Side-chain chemistry at a nanobody interface with a winged helix-turn-helix domain

A surface that mixes opposite charges with exposed hydrocarbon poses an awkward problem, because a binder must cover the nonpolar parts while compensating every polar group it takes from water. The site considered here, on a winged helix-turn-helix domain from Haloferacales, is such a surface, and the binder is a nanobody. All structures and outcomes below are computed predictions, plausible but unverified by measurement.

Target sequence: MYNPTNRSLGPLSGDAYEILLTAIEPSEGIAPEKALGNLREEGFSDGDAEFAIERLLLRGYLYEVDGELFITERAGSSSE

Starting nanobody: EVQLVESGGGLVQAGGSLRLSCVASGIIVELHYLAWYRQPPGNERDWVATISPESIRYADSVKGRFTVSRDNAKNTLYLQMNSLEPEDTATYYCWDENSEIWGQGTLVTVSS

Structure prediction before any mutation:
């Protein structure tokens, strides 16, 4: 279920964010394929998982460096 | 320009049924991540259901009573509400996650 702290996300993208927060170690990157796999393990279809990750990147909850995904932290955020 | 226009709200007795419509323009509902939300009087907006190209999901409070569907030829999203309870009284909104656009809302009042 969508977490209130993710008000700018829809319910599907919010659920995905919560899943990835538990799956990704702080300050470590994850391959996009593995992130999709984590979401699929929680019942996301391929299309829904891809959409959710795209939304998280667009809204700045995730960022990408050298092909790996990272969870955005307050100190590291510079997206506008 | 993206627009979402809800309709079908009204006064209904407890136990009754009502079908809401959300007519979209500027998007293709079949390809978008759409949702129904509701805002009970004096309360915050609550999620009701989501429909995507690949899945449909419901809040626990409405599961089994409400059904989301769409008519792609009419570019319209529907919410069929059955077994209505006074607690379902709210303004119902459709929302498009892709464009982040809300409809204006349609009021549903369920009387006991």
């Amino acid at each position: 279920m969508y977490n209130p702290t993710n008000r700018s996300l829809g319910p599907l993208s919010g659920d995905a964010y919560e899943i990835l927060l538990t799956a990704i170690e702080p300050s470590e990157g994850i391959a996009p394929e593995k992130a999709l796999g984590n979401l699929r393990e929680e019942g996301f279809s391929d299309g829904d998982a891809e959409f959710a990750i795209e939304r998280l990147l667009l809204r700045g909850y995730l960022y990408e460096v050298d092909g790996e995904l990272f969870i955005t932290e307050r100190a590291g955020s510079s997206s506008e | 320009e993206v627009q979402l226009v809800e309709s079908g709200g009204g006064l209904v007795q407890a136990g009754g049924s009502l079908r809401l419509s959300c007519v979209a323009s500027g998007i293709i509902v079949e390809l978008h991540y759409l949702a129904w939300y509701r805002q009970p009087p004096g309360n915050e907006r609550d999620w009701v259901a989501t429909i995507s190209p690949e899945s449909i999901r419901y809040a626990d409070s409405v599961k089994g009573r409400f059904t989301v569907s769409r008519d792609n030829a009419k570019n319209t999203l529907y919410l069929q509400m059955n077994s209505l309870e006074p607690e379902d009284t709210a303004t119902y909104y459709c929302w498009d996650e892709n464009s982040e656009i809300w409809g204006q809302g349609t009021l549903v009042t369920v009387s006991s």

Residues are numbered sequentially along each chain, without an antibody numbering scheme. The largely helical site presents nonpolar Pro11, Leu12 and Phe51, acidic Asp15 and Asp48, and basic Arg55 and Arg59. The nanobody meets it with all three CDR loops and framework Trp47. Each trial makes a substitution in the incumbent, the best design so far, and is judged against it.

For Glu97 to Asp, in the nanobody's CDR3, predicted binding is lower. Glutamate hydrogen-bonds to the target's Ser13 and Gly10 backbone, lies against Phe51 and Arg55, and holds Arg55 through a salt bridge and a main-chain hydrogen bond. Aspartate keeps the bonds to Arg55 and the Phe51 contact but loses the rest, suggesting that the right charge is insufficient without the reach.

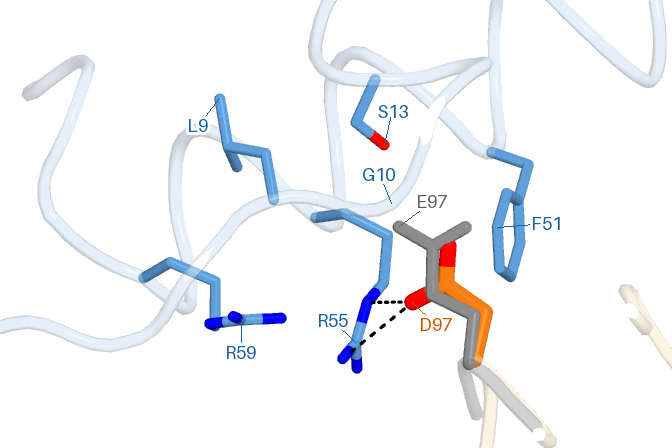
Glu97 to Asp near Gly10, Ser13, Phe51 and Arg55, with the old side chain gray, the new one orange and target residues blue. Dashes in these pictures mark polar contacts in a single prediction; the text goes by what most predictions agree on, which may be fewer bonds.

Ser55 to Tyr, in CDR2, is predicted to be strongly affinity-reducing. The nanobody's serine, like its neighbor Ser52, hydrogen-bonds to the target's Asp48. With tyrosine, no reliable bound arrangement emerges. A hydroxyl carried at the end of a large ring probably cannot take the place of one held close to the backbone.

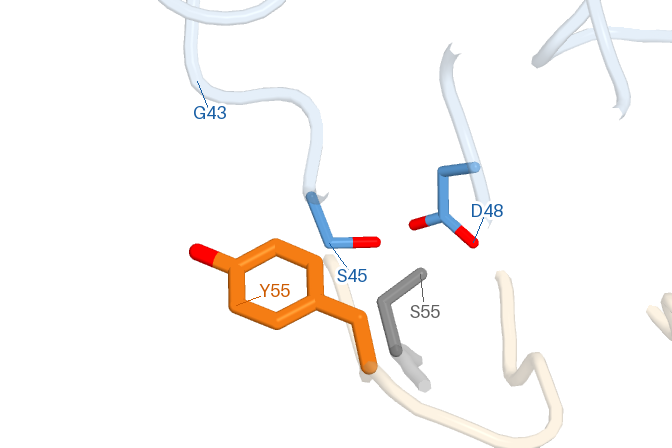
Ser55 to Tyr beside the target's Ser45 and Asp48.

With Tyr33 to Ile, in CDR1, predicted affinity falls sharply. The tyrosine rests against the target's Leu12, Asp48 and Phe51 while hydrogen-bonding to Asp48 and the Gly47 backbone. The isoleucine variant cannot be placed with confidence, and since it lacks both ring and hydroxyl, either loss could be responsible.

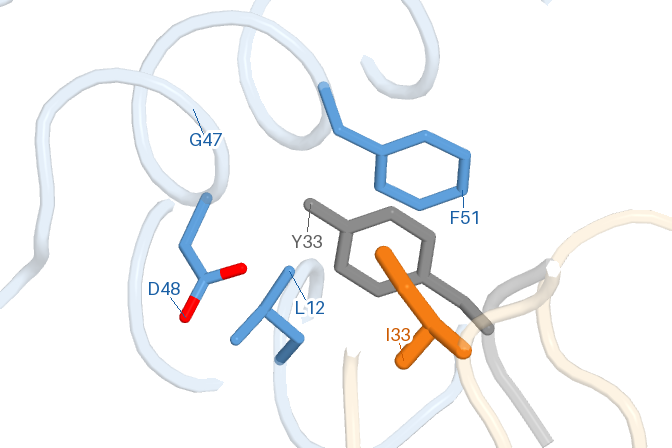
Tyr33 to Ile among the target's Leu12, Gly47, Asp48 and Phe51.

On changing Tyr33 to Phe, modelled binding deteriorates greatly. The ring still meets the target's Leu12, Asp48 and Phe51, but the hydrogen bonds disappear. Elsewhere, the nanobody's Arg57 leaves Leu12 and Glu97 loses its salt bridge, although Glu100 settles against Arg55. Because only the hydroxyl has been removed, that group appears essential to seating the nanobody.

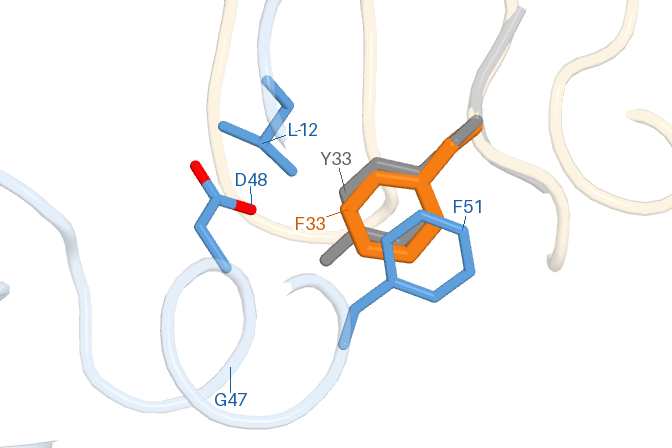
Tyr33 to Phe with the target's Leu12, Gly47, Asp48 and Phe51.

Carrying Glu54 to Tyr, in CDR2, the nanobody is expected to bind about as tightly as the incumbent, which is retained. Glutamate touches the target's Ser45 and hydrogen-bonds to it and to the Gly47 backbone, but sits near the like charge of Asp48. Tyrosine instead lies against Gly47 and Asp48. New packing and relief from repulsion plausibly offset the lost hydrogen bonds.

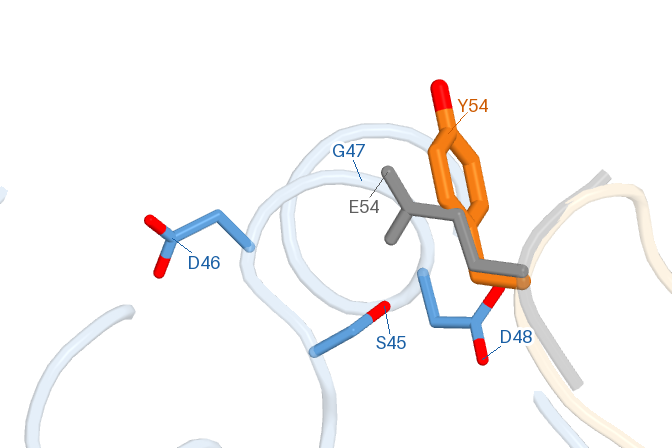
Glu54 to Tyr alongside the target's Ser45, Gly47 and Asp48.

For Ser55 to Ala, predicted binding is much lower. Alanine only grazes the target's Asp48, to which serine donates a hydrogen bond, and a new contact between the nanobody's Glu100 and the target's Arg55 does not compensate. Crowding can hardly explain this result, so the position seems to need a hydroxyl as well as a small size.

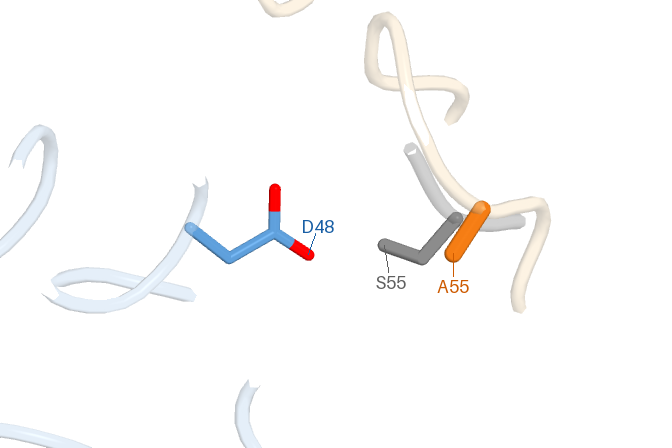
Ser55 to Ala opposite the target's Asp48.

Glu97 to Phe is computed to be severely affinity-reducing. No dependable complex is obtained to compare with glutamate's network around the target's Gly10, Ser13 and Arg55. Although a ring might seem a natural partner for Phe51, it offers these polar groups neither charge nor side-chain hydrogen bonds, and may be too bulky.

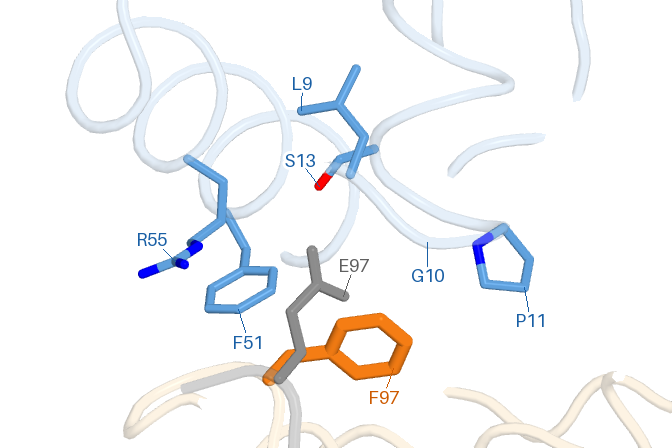
Glu97 to Phe near the target's Gly10, Ser13, Phe51 and Arg55.

With Glu100 to Tyr, in CDR3, the expected affinity falls. Salt bridges to the target's Arg55 and Arg59 give way to packing against both and a hydrogen bond to Arg55. The nanobody's Glu54 and Asn98 gain hydrogen bonds involving backbone atoms, but Glu97 loses its packing and salt bridge with Arg55. This basic patch apparently values charge pairing above aromatic contact.

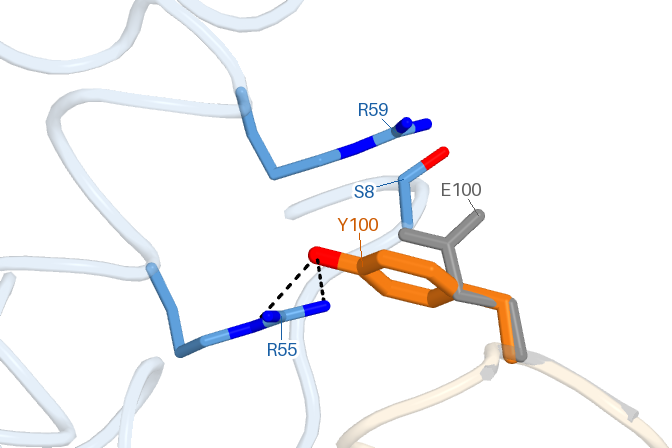
Glu100 to Tyr facing the target's Arg55 and Arg59.

When the substitution is Glu54 to Gly, predicted binding deteriorates. Glycine removes the repulsion from the target's Asp48, but gives up the bonds to Ser45 and Gly47 and makes no lasting contact of its own. Read alongside tyrosine, this suggests that the position needs some side chain touching the target, though added loop flexibility may also contribute.

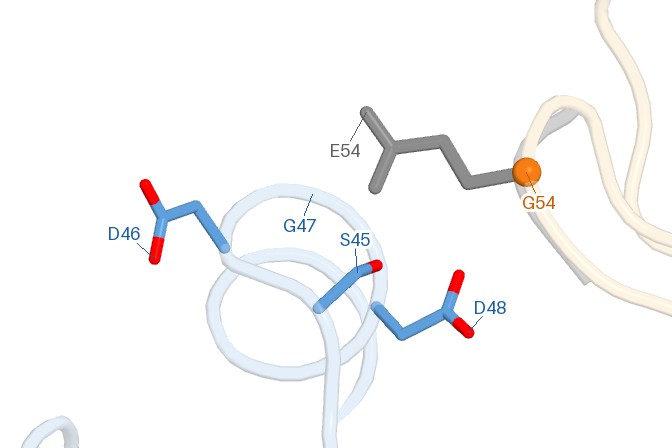
Glu54 to Gly by the target's Ser45, Gly47 and Asp48.

A nanobody bearing Asn98 to Ala, in CDR3, is predicted to bind more loosely. Asparagine lies against the target's Phe51, whereas alanine merely brushes Arg55. Even a polar side chain can evidently provide useful cover for an aromatic ring, and a methyl group is probably too short to do so.

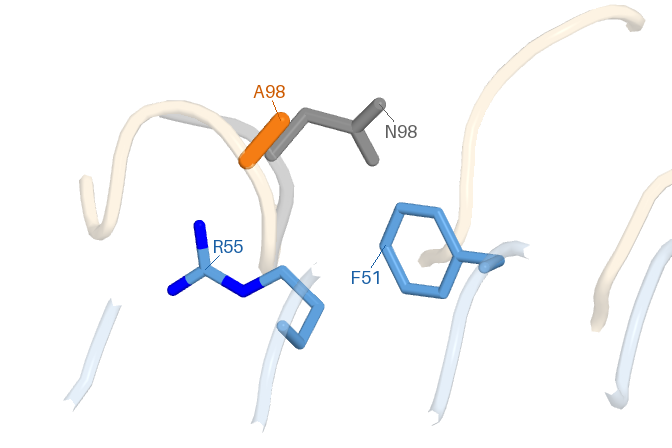
Asn98 to Ala near the target's Phe51 and Arg55.

For Glu97 to Tyr, computed binding is far lower. As with phenylalanine, the model finds no convincing way to dock the variant. The added hydroxyl does not appear to replace glutamate's bonds to the target's Gly10, Ser13 and Arg55, presumably because it is uncharged and held on a large, rigid ring.

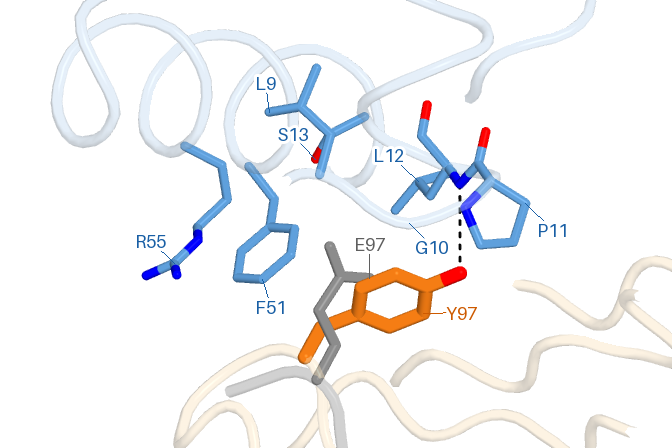
Glu97 to Tyr with the target's Gly10, Ser13, Phe51 and Arg55.

Arg57 to Leu, in CDR2, is predicted to be affinity-enhancing, and the variant becomes the incumbent. Arginine contacts the target's Leu12 and forms a salt bridge with Asp15. Leucine keeps only the Leu12 contact, while the nanobody's Glu54 gains a hydrogen bond to the Asp48 backbone. A salt bridge open to water often contributes little, so a compact hydrophobic partner for Leu12 may be worth more.

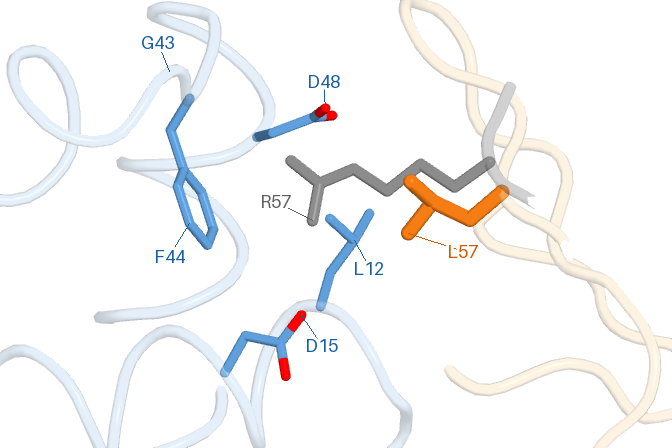
Arg57 to Leu beside the target's Leu12 and Asp15.

With Tyr33 to Leu, made in this new incumbent, modelled affinity drops steeply. The variant has no trustworthy bound position. Leucine could in principle suit the target's Leu12 and Phe51, but like isoleucine and phenylalanine it cannot reproduce tyrosine's hydrogen bonds to Gly47 and Asp48.

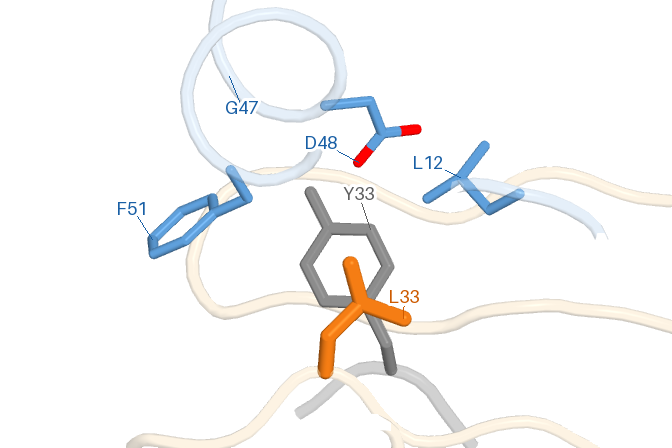
Tyr33 to Leu among the target's Leu12, Gly47, Asp48 and Phe51.

After Glu54 to Pro, predicted binding deteriorates badly. Glutamate here bonds to the target's Ser45 and the backbones of Gly47 and Asp48, while proline yields no credible complex. The penalty exceeds that for glycine, which hints that proline's constrained backbone distorts the loop carrying the nanobody's Ser52 and Ser55.

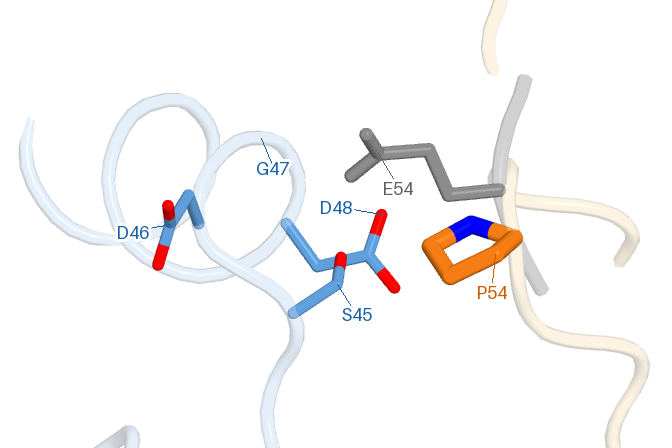
Glu54 to Pro, laid onto the earlier design's pose, near the target's Ser45, Gly47 and Asp48.

Given Thr50 to Arg, in CDR2, the nanobody is expected to bind far more loosely. Threonine scarcely reaches the target's Pro11 and Leu12, and arginine packs against both. The nanobody's Glu97 gains contact with Gly10 but loses its salt bridge to Arg55, and Leu57 parts from Leu12. Arginine probably places an unpaired charge on a nonpolar patch while displacing useful neighbors.

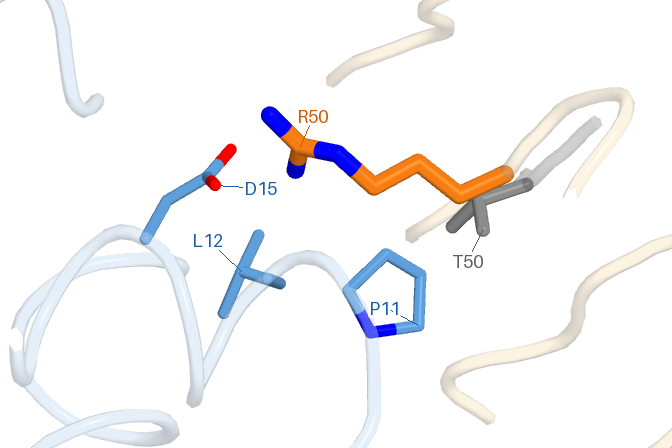
Thr50 to Arg near the target's Pro11, Leu12 and Asp15.

For Thr50 to Tyr, predicted binding is higher, and this design, which keeps Leu57, becomes the incumbent. Tyrosine turns threonine's marginal touch on the target's Pro11 and Leu12 into firm packing, with no contacts lost elsewhere. Since arginine reaches the same residues, the benefit likely comes from filling the space with a neutral, flat ring.

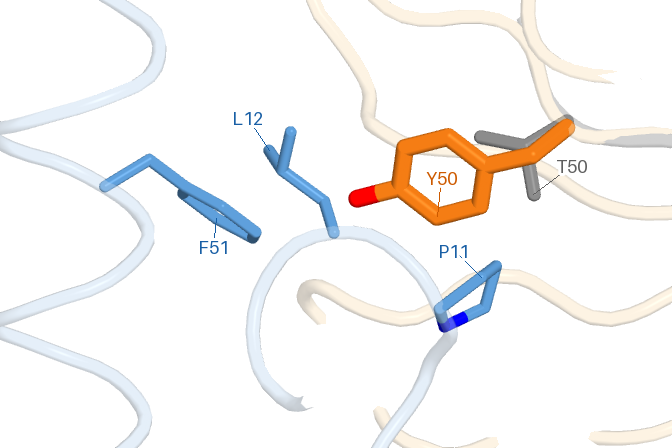
Thr50 to Tyr with the target's Pro11, Leu12 and Phe51.

Tyr33 to Leu, repeated with Tyr50 present, is predicted to be strongly affinity-reducing. Again the variant finds no reliable placement. Better coverage of the target's Pro11 and Leu12 seemingly cannot make up for losing Tyr33's ring and its bonds to Gly47 and Asp48.

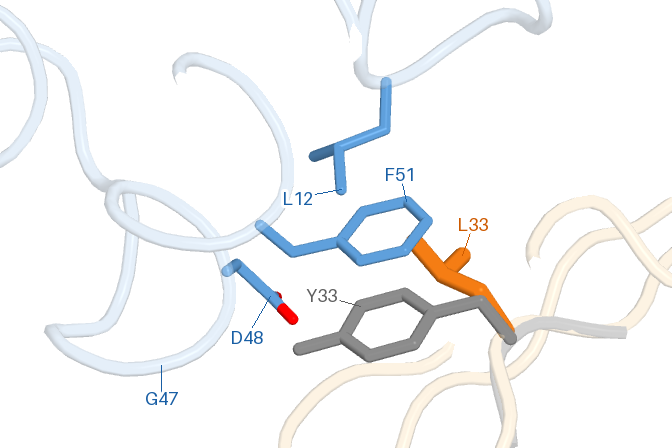
Tyr33 to Leu in the Tyr50 design, near the target's Leu12, Gly47, Asp48 and Phe51.

With Tyr33 to Arg, computed affinity falls a long way. Arginine retains the target's Gly47 hydrogen bond and Phe51 contact and forms a salt bridge with Asp48, but abandons Leu12, and the nanobody shifts. Its Tyr50 moves from Pro11 to Asp48, Tyr37 takes up Pro11, Leu57 leaves Leu12, and Glu97 no longer packs against Arg55. Polar bonding alone thus seems insufficient without tyrosine's shape.

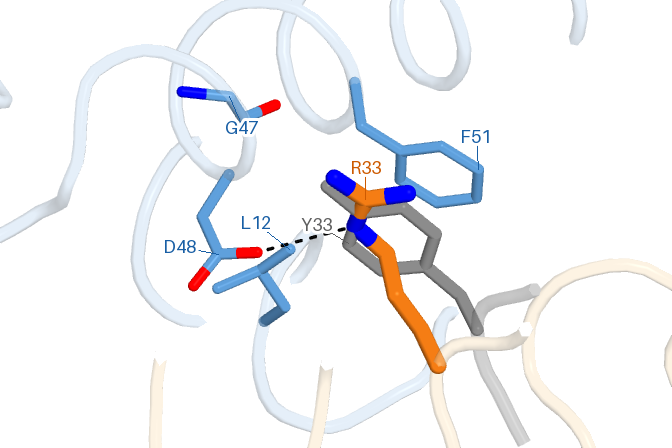
Tyr33 to Arg among the target's Leu12, Gly47, Asp48 and Phe51.

On changing Glu97 to Trp, predicted binding deteriorates severely. In this incumbent, glutamate hydrogen-bonds to the target's Ser13, packs against Phe51 and Arg55, and bonds to Arg55 through its main chain, though it shows no salt bridge. Tryptophan, like the other aromatics, gives no well-defined complex, which points to bulk and lost polar contact as well as charge.

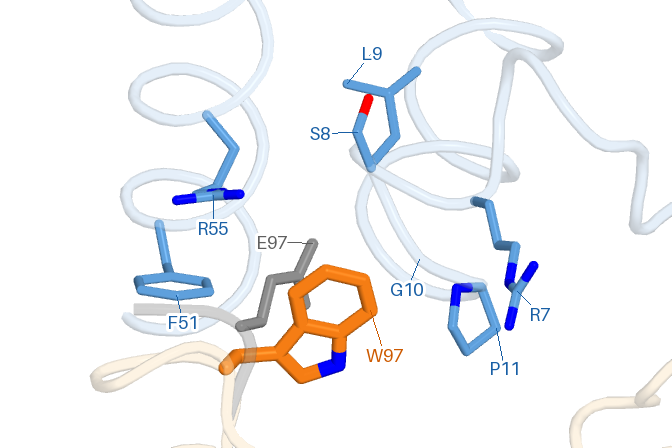
Glu97 to Trp near the target's Gly10, Pro11, Phe51 and Arg55.

The best design overall carries Arg57 to Leu and Thr50 to Tyr. It is predicted to bind more tightly than the starting nanobody, and its interface is modelled with moderate confidence.

Final nanobody: EVQLVESGGGLVQAGGSLRLSCVASGIIVELHYLAWYRQPPGNERDWVAYISPESILYADSVKGRFTVSRDNAKNTLYLQMNSLEPEDTATYYCWDENSEIWGQGTLVTVSS

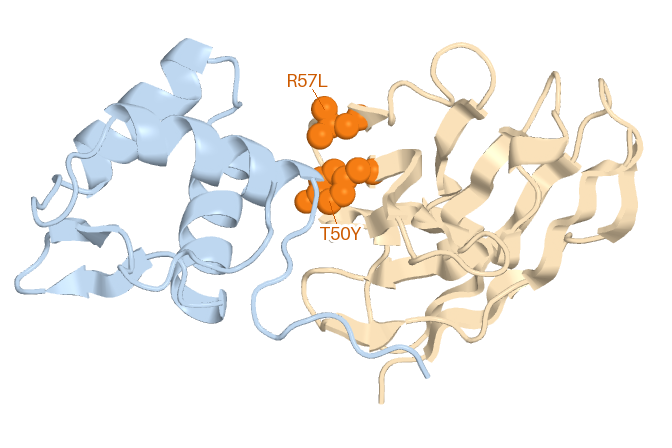
The final complex, with the target pale blue, the nanobody pale orange and the changed side chains as orange spheres.

The predictions favor a binder that surrounds the target's Asp48 with neutral hydroxyls. Tyr33 supplies one while its ring spans Leu12 and Phe51, and Ser55 supplies another beside the untested Ser52. Over the target's Pro11 and Leu12, they favor uncharged packing from Tyr50 and Leu57, even at the expense of a salt bridge to Asp15. Toward the target's Phe51 and Arg55, they favor full-length glutamates at nanobody positions 97 and 100 and a side chain at 98 that reaches the ring, as asparagine does. Position 54 accepts glutamate or tyrosine. The changes the predictions disfavor are replacing Tyr33 or Ser55, shortening Glu97 or making it aromatic, giving up the charge at 100, trimming 98 to alanine, and placing arginine at 50 or glycine or proline at 54.